Engineer: The target is a gamma-glutamylcyclotransferase family protein from Sulfurovum sp. enrichment culture clone C5.

Target sequence: MQQIFVYGTLKRGFCNESYLKNTTFIDRAITVDKYPMILKYQAFPHLINVKGKGHHIKGEVYDIDDEVLLSLDLLEGYPEHYDRNYIDVKLANGVIKKVMVYFCNDCRDYKKYEMISEFKNWLDED

Starting minibinder: MLTDDEKEKIISELMIKVQKLLKKAGPELEKEFHNIMREYALAGDLDAMIKVAKEWLEWLKENN

Co-folded model of the target and the binder:
Amino acid sequence: MQQIFVYGTLKRGFCNESYLKNTTFIDRAITVDKYPMILKYQAFPHLINVKGKGHHIKGEVYDIDDEVLLSLDLLEGYPEHYDRNYIDVKLANGVIKKVMVYFCNDCRDYKKYEMISEFKNWLDED
Amino acid sequence: MLTDDEKEKIISELMIKVQKLLKKAGPELEKEFHNIMREYALAGDLDAMIKVAKEWLEWLKENN
Repeated sequence: MQQIFVYGTLKRGFCNESYLKNTTFIDRAITVDKYPMILKYQAFPHLINVKGKGHHIKGEVYDIDDEVLLSLDLLEGYPEHYDRNYIDVKLANGVIKKVMVYFCNDCRDYKKYEMISEFKNWLDED
Repeated sequence: MLTDDEKEKIISELMIKVQKLLKKAGPELEKEFHNIMREYALAGDLDAMIKVAKEWLEWLKENN
């Protein structure tokens, strides 16, 4: 079992939430360090492994097993398109934890995009 | 002879329109569209993204 931080379509209320249906939701969280996050084509959030740039990223932490990790690796295209690494996040209850997160490998031109702090559920907007 | 930047702008506009209709259609169709488009985006196939998004937009307008 290990903990993962998700910031995109795997979050509750987003289109890929079912990948986490048999897991334990731990808490909402925000990254301790700043990272660039961009939204390509108004649809695909990408987190960039450049610590100290961008924003503190809002997301969710889940407790997952190896079977769920395998399914997420297939979804994310690890290791070709995304990489995994460990970062510190602060849970809503104030606890700091080191958790796994996916970073985009293919986003070298991230600077041409607007950086965001949160991928929002646009189903509830407009 | 559209540039990649011009194609990206077209794709973004199409994605907004399709996603707005998909929030009425339900999470299963939203998941299907999202993941199909993501595969083309990762492959860098901007022309396929435009074609598929246009097809989904037309289909959703006719069935909503």

Analyst: All structures and binding effects here are computed estimates, not measurements.

Engineer: What does E8F/E30W/K31D/M49I do to the binder?

Analyst: Predicted affinity falls sharply, and the model cannot place the binder reliably. E8 had a salt bridge to target K112 and a hydrogen bond to target Y113, which phenylalanine cannot make. That may matter, but four simultaneous changes obscure the cause.

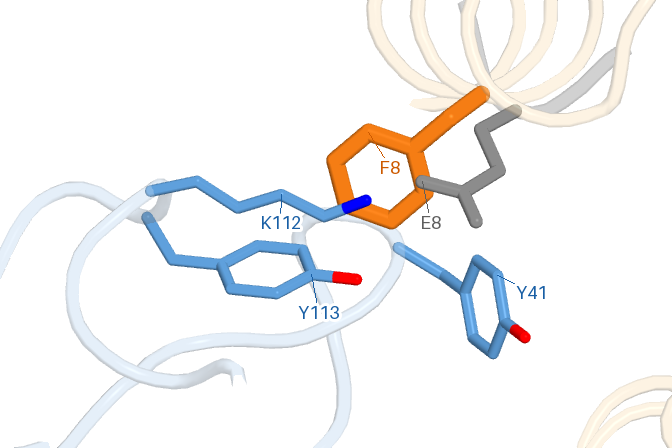
E8F near target Y41, K112 and Y113, with the old side chain gray, the new one orange and target residues blue. Throughout, dashed lines are the polar contacts of just the one model drawn; the text follows the consensus of the predictions, so the two can differ.

Engineer: How about L46M, in helix 3?

Analyst: The modelled interaction gets stronger, and this candidate becomes the reference. Both side chains rest against target Y41. Flexible methionine may fit the ring more comfortably, though the contacts don't explain the gain.

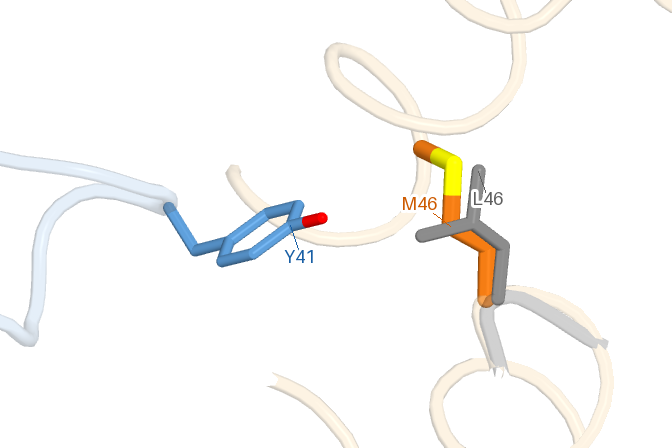
L46M beside target Y41.

Engineer: And M49W, in the same helix?

Analyst: It is predicted to bind much worse, with no dependable placement. M49 sits against target Y41, where a bulky, rigid tryptophan plausibly doesn't fit.

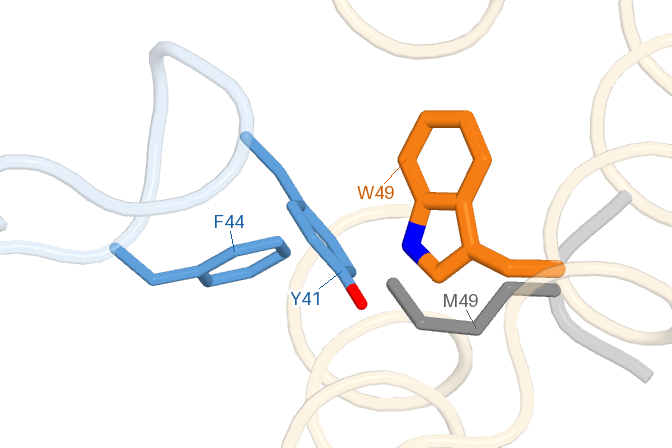
M49W with target Y41 and F44.

Engineer: What about K23R/K31Q/H34Y/L42M?

Analyst: Predicted binding is improved, making this the new reference. In helix 1, R23 keeps the contact with target L123 and adds a hydrogen bond to N121 and a salt bridge to D124. In helix 2, Q31 gives up target Y19 but hydrogen-bonds to N16 as well as S18. Y34 retains target T9, C15 and F44 and adds a hydrogen bond to the A43 backbone. M42 lies against target H81, as leucine did. The added polar bonds probably help, but no single change can be credited.

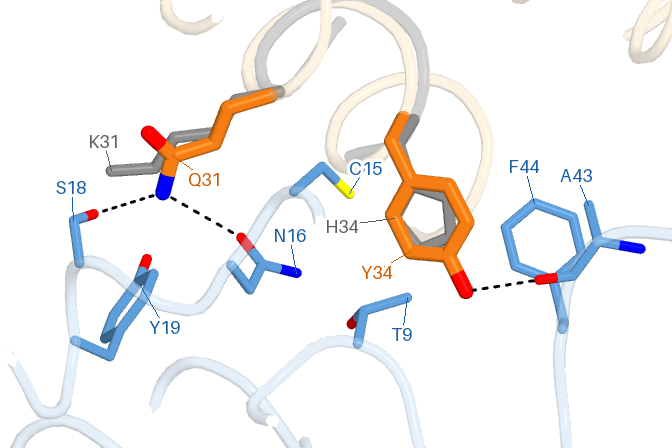
H34Y and K31Q among target T9, C15, N16, S18, Y19, A43 and F44.

Engineer: What happens with I16H/E30Q/Q31E/R38L?

Analyst: The modelled interaction gets much weaker. Binder residue 16 leaves target Q42 and W122, residue 30 shifts from target C15 to L123, and E31 loses glutamine's hydrogen bonds. L38 still meets target F44, but cannot reproduce arginine's salt bridge to E76 or hydrogen bond to the L75 backbone. Any of these could contribute.

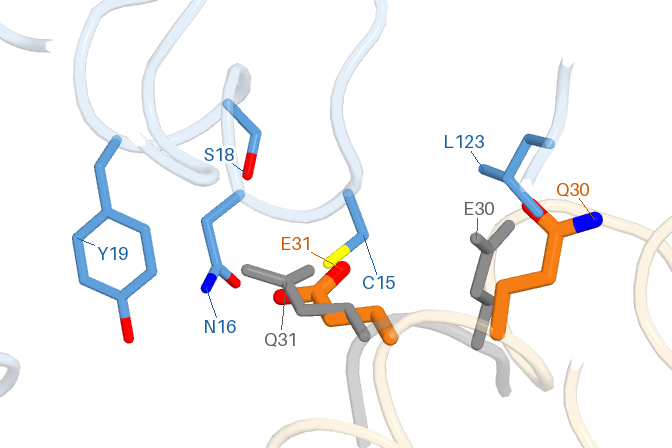
Q31E and E30Q near target C15, N16, S18, Y19 and L123.

Engineer: And N35S alone, in helix 2?

Analyst: Predicted affinity falls. N35 hydrogen-bonds to target N16, and serine seems too short to reach. The binder's Q31 and Y34 also lose their bonds to target S18 and A43, so asparagine may steady its neighbors.

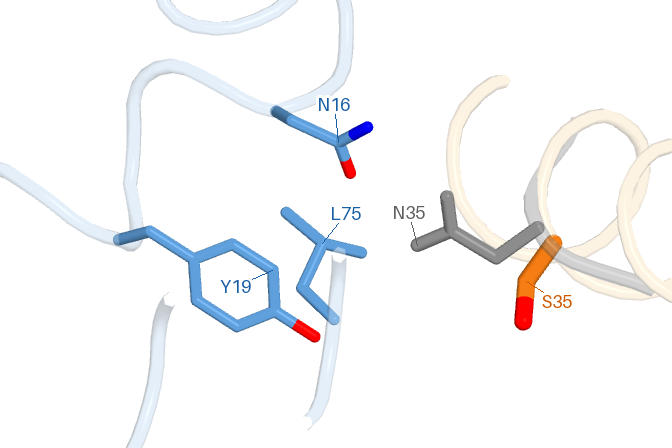
N35S with target N16, Y19 and L75.

Engineer: How does I11Y/M15V/Q19M/E30P fare?

Analyst: It is far less likely to bind, by the model, which finds no convincing arrangement. In the reference, I11 touches target Y41, M15 touches A43 and F44, Q19 touches W122 and L123, and E30 touches C15. Valine shortens a hydrophobic contact and proline could disturb helix 2, but neither is tested alone.

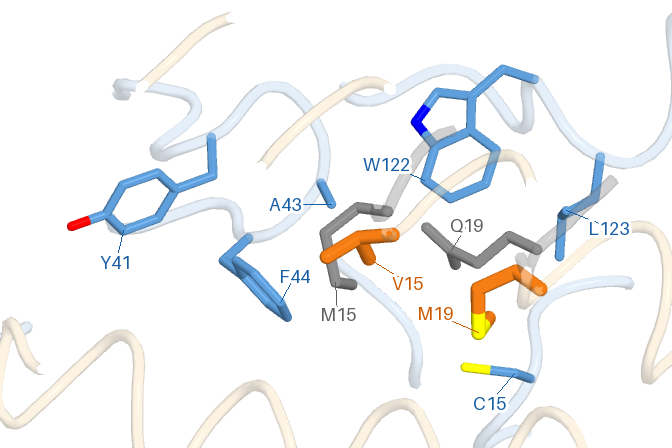
Q19M and M15V near target C15, Y41, A43, F44, W122 and L123.

Engineer: What about Q19F, in helix 1?

Analyst: Predicted binding is reduced. Phenylalanine meets target W122 and L123 just as glutamine does, while binder M15 loses target A43. The ring may nudge the helix, so a hydrophobic neighborhood doesn't guarantee a gain from an aromatic residue.

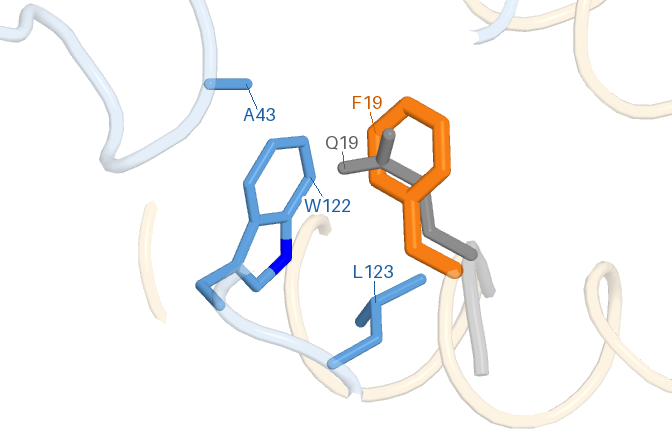
Q19F beside target A43, W122 and L123.

Engineer: And Q19A/E30Q/Y34W/M49A?

Analyst: Predicted affinity drops steeply. A19 keeps its target partners, Q30 trades target C15 for L123, and W34 preserves the bond to the target's A43 backbone while reaching W122. A49, however, loses methionine's contacts with target Y41 and F44. That lost packing is a plausible cause, though not an isolated one.

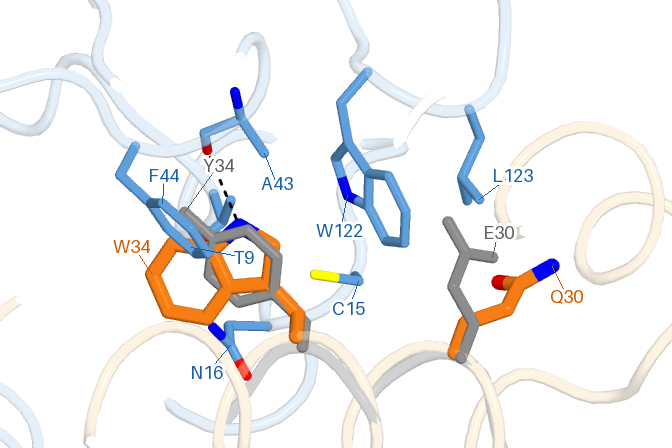
Y34W and E30Q with target T9, C15, A43, F44, W122 and L123.

Engineer: What does R23Q/E30Y/M46F/M49Y give?

Analyst: A much weaker modelled interaction. Q23 bonds to the target's L123 backbone but forfeits N121 and the D124 salt bridge. Y30 spreads onto target W122 and L123, and F46 and Y49 keep their predecessors' partners. Meanwhile, binder S12 loses target Y41, and M15 loses A43 and F44. The added rings may push helix 1 out of place.

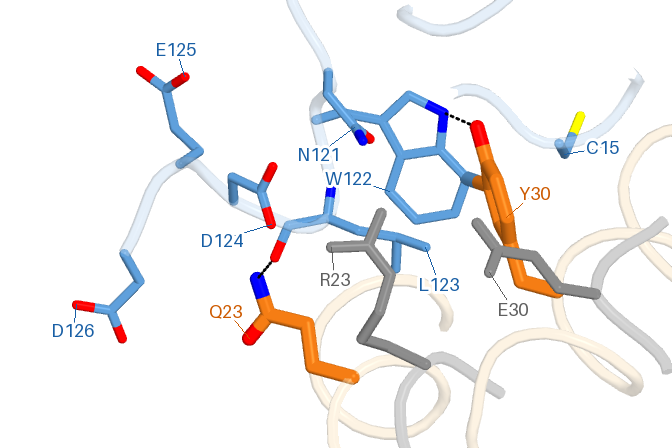
R23Q and E30Y near target C15, N121, W122, L123 and D124.

Engineer: How about Y34M?

Analyst: The candidate is predicted to bind worse. Methionine keeps target C15 and F44 but loses T9 and A43, including the backbone hydrogen bond. This site appears to suit a ring that also carries a hydrogen-bond donor.

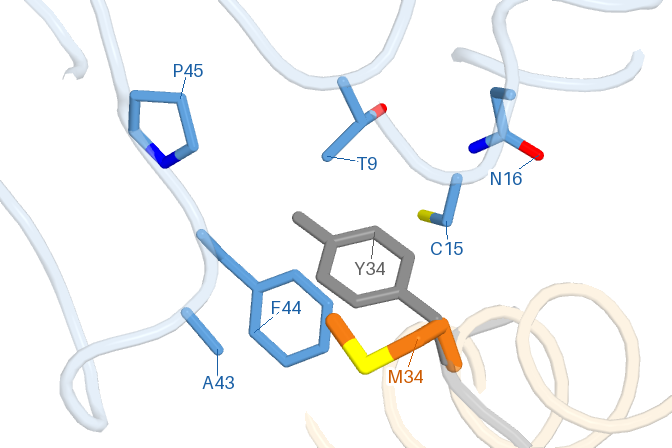
Y34M among target T9, C15, A43 and F44.

Engineer: And R23K/N35Q/M37Q/M42Y?

Analyst: The modelled interaction gets weaker. K23 retains only target L123, and Q35 loses the bond to target N16, as serine did. Binder residue 37 only grazes target F44 either way. Y42 keeps target H81 and adds a bond to the E76 backbone, apparently too little to offset the losses.

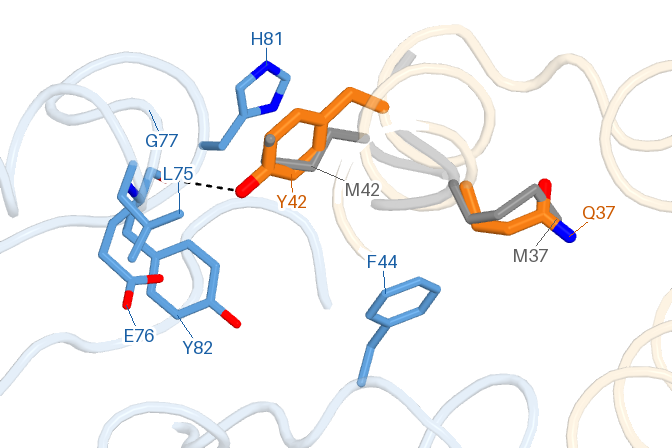
M42Y and M37Q near target F44, E76 and H81.

Engineer: What about R38K, in helix 2?

Analyst: Predicted binding is essentially unchanged, and the reference keeps arginine. Lysine preserves the packing against target F44 and the salt bridge to E76. It touches target L75 without the backbone hydrogen bond, suggesting that bond is dispensable.

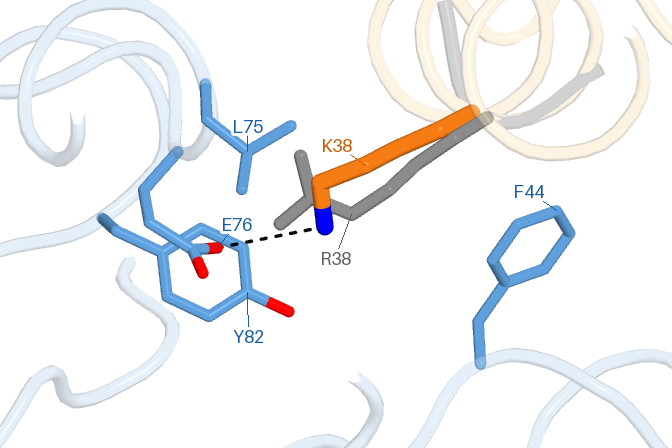
R38K with target F44, L75 and E76.

Engineer: And R38T?

Analyst: Predicted affinity falls a long way. Short, neutral threonine loses target E76 and L75 and scarcely reaches F44. Binder N35 and A41 lose their contacts too. Set beside lysine, this suggests the position needs length and positive charge.

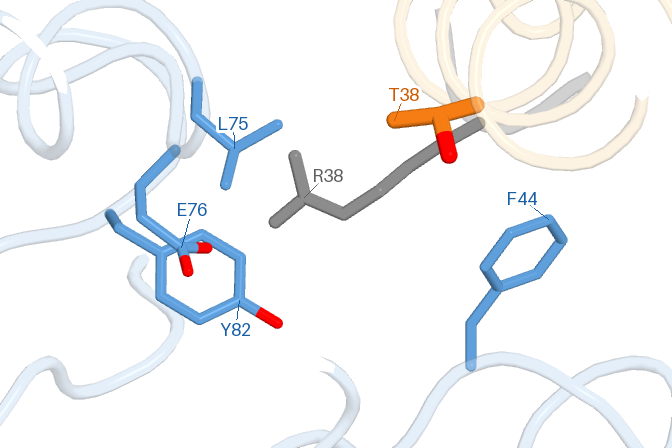
R38T with target F44, L75 and E76.

Engineer: How does S12M/I16L/R23E/R38H do?

Analyst: By the model, it is much less likely to bind. M12 keeps target Y41 and Q42, but L16 and E23 lose steady contact, the latter perhaps repelled by target D124. H38 holds only target F44. Losing both arginines' salt bridges is a likely explanation, though their shares can't be separated.

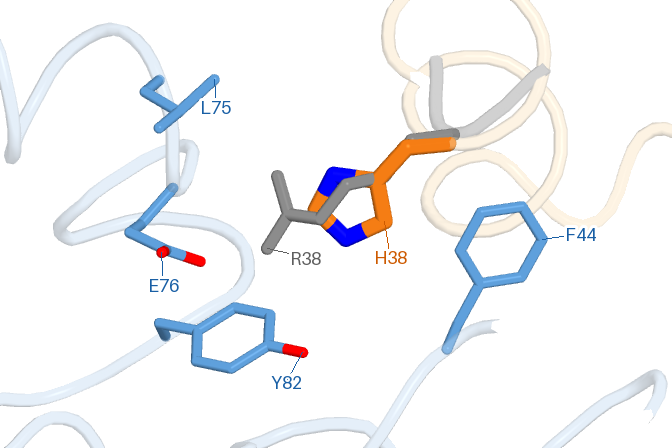
R38H with target F44, L75 and E76.

Engineer: What about A41S, in helix 2?

Analyst: Predicted affinity stays about level, so alanine remains. Both small side chains nestle against target Y41 and F44, and the hydroxyl brings no evident benefit.

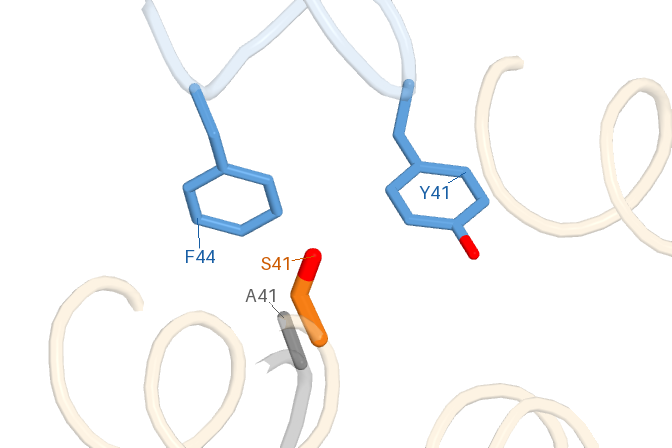
Binder A41S beside target Y41 and F44.

Engineer: And L22A/L29K/I36E/N64Q?

Analyst: It is predicted to bind better and becomes the reference. None of these positions steadily touches the target before or after, so contacts don't explain it. Replacing hydrophobic residues with smaller or charged ones might favor the binder's own fold, but that is conjecture.

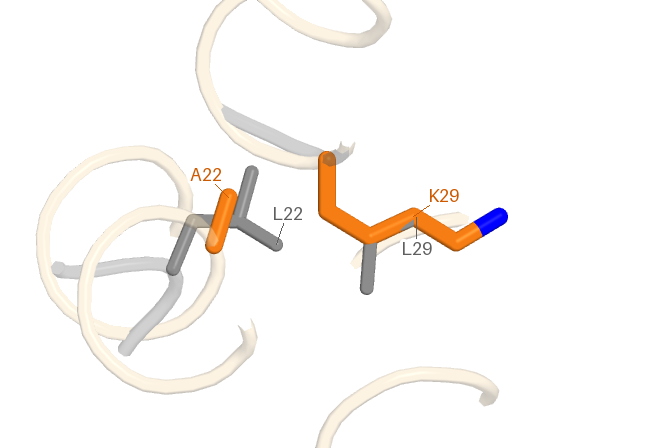
L22A and L29K, with no target residue close enough to draw.

Engineer: Which design is best overall?

Analyst: That one, which carries L46M, K23R/K31Q/H34Y/L42M and L22A/L29K/I36E/N64Q. It is predicted to bind far better than the start, with a confidently modelled interface.

Final sequence: MLTDDEKEKIISELMIKVQKLARKAGPEKEQEFYNEMREYAMAGDMDAMIKVAKEWLEWLKENQ

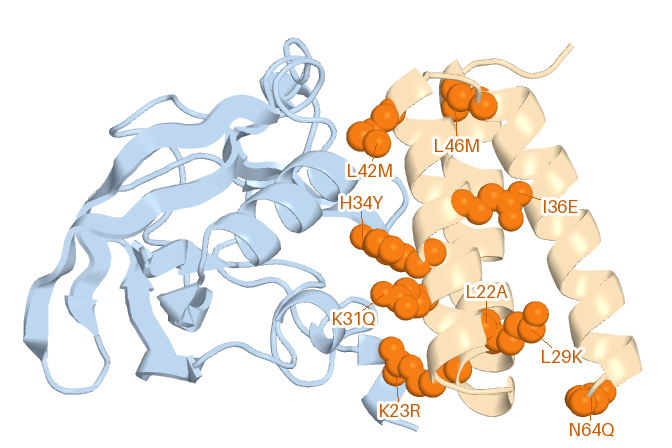
The final complex, with the target pale blue, the binder pale orange and side chains that differ from the start as orange spheres.

Engineer: So what does this target want from a binder?

Analyst: The predictions favor close packing around target Y41 and F44, supplied by binder I11, M15, M49 and a small residue at 41. Methionine also beats leucine at 46, although its contact is not evident in the final model.

Along helix 2, single changes give the clearest guidance. They favor tyrosine at 34 for packing and a bond to the target's A43 backbone, asparagine at 35 for target N16, and arginine or lysine at 38 for target E76.

Support is less direct for binder Q31 bonding to target N16 and S18, E8 pairing with target K112 and Y113, and M42 against target H81. The same goes for R23, which holds target N121 and L123 in the final model, though without the D124 salt bridge.

The predictions argue against tryptophan at 49, phenylalanine at 19, methionine at 34, serine at 35 and a short, uncharged residue at 38.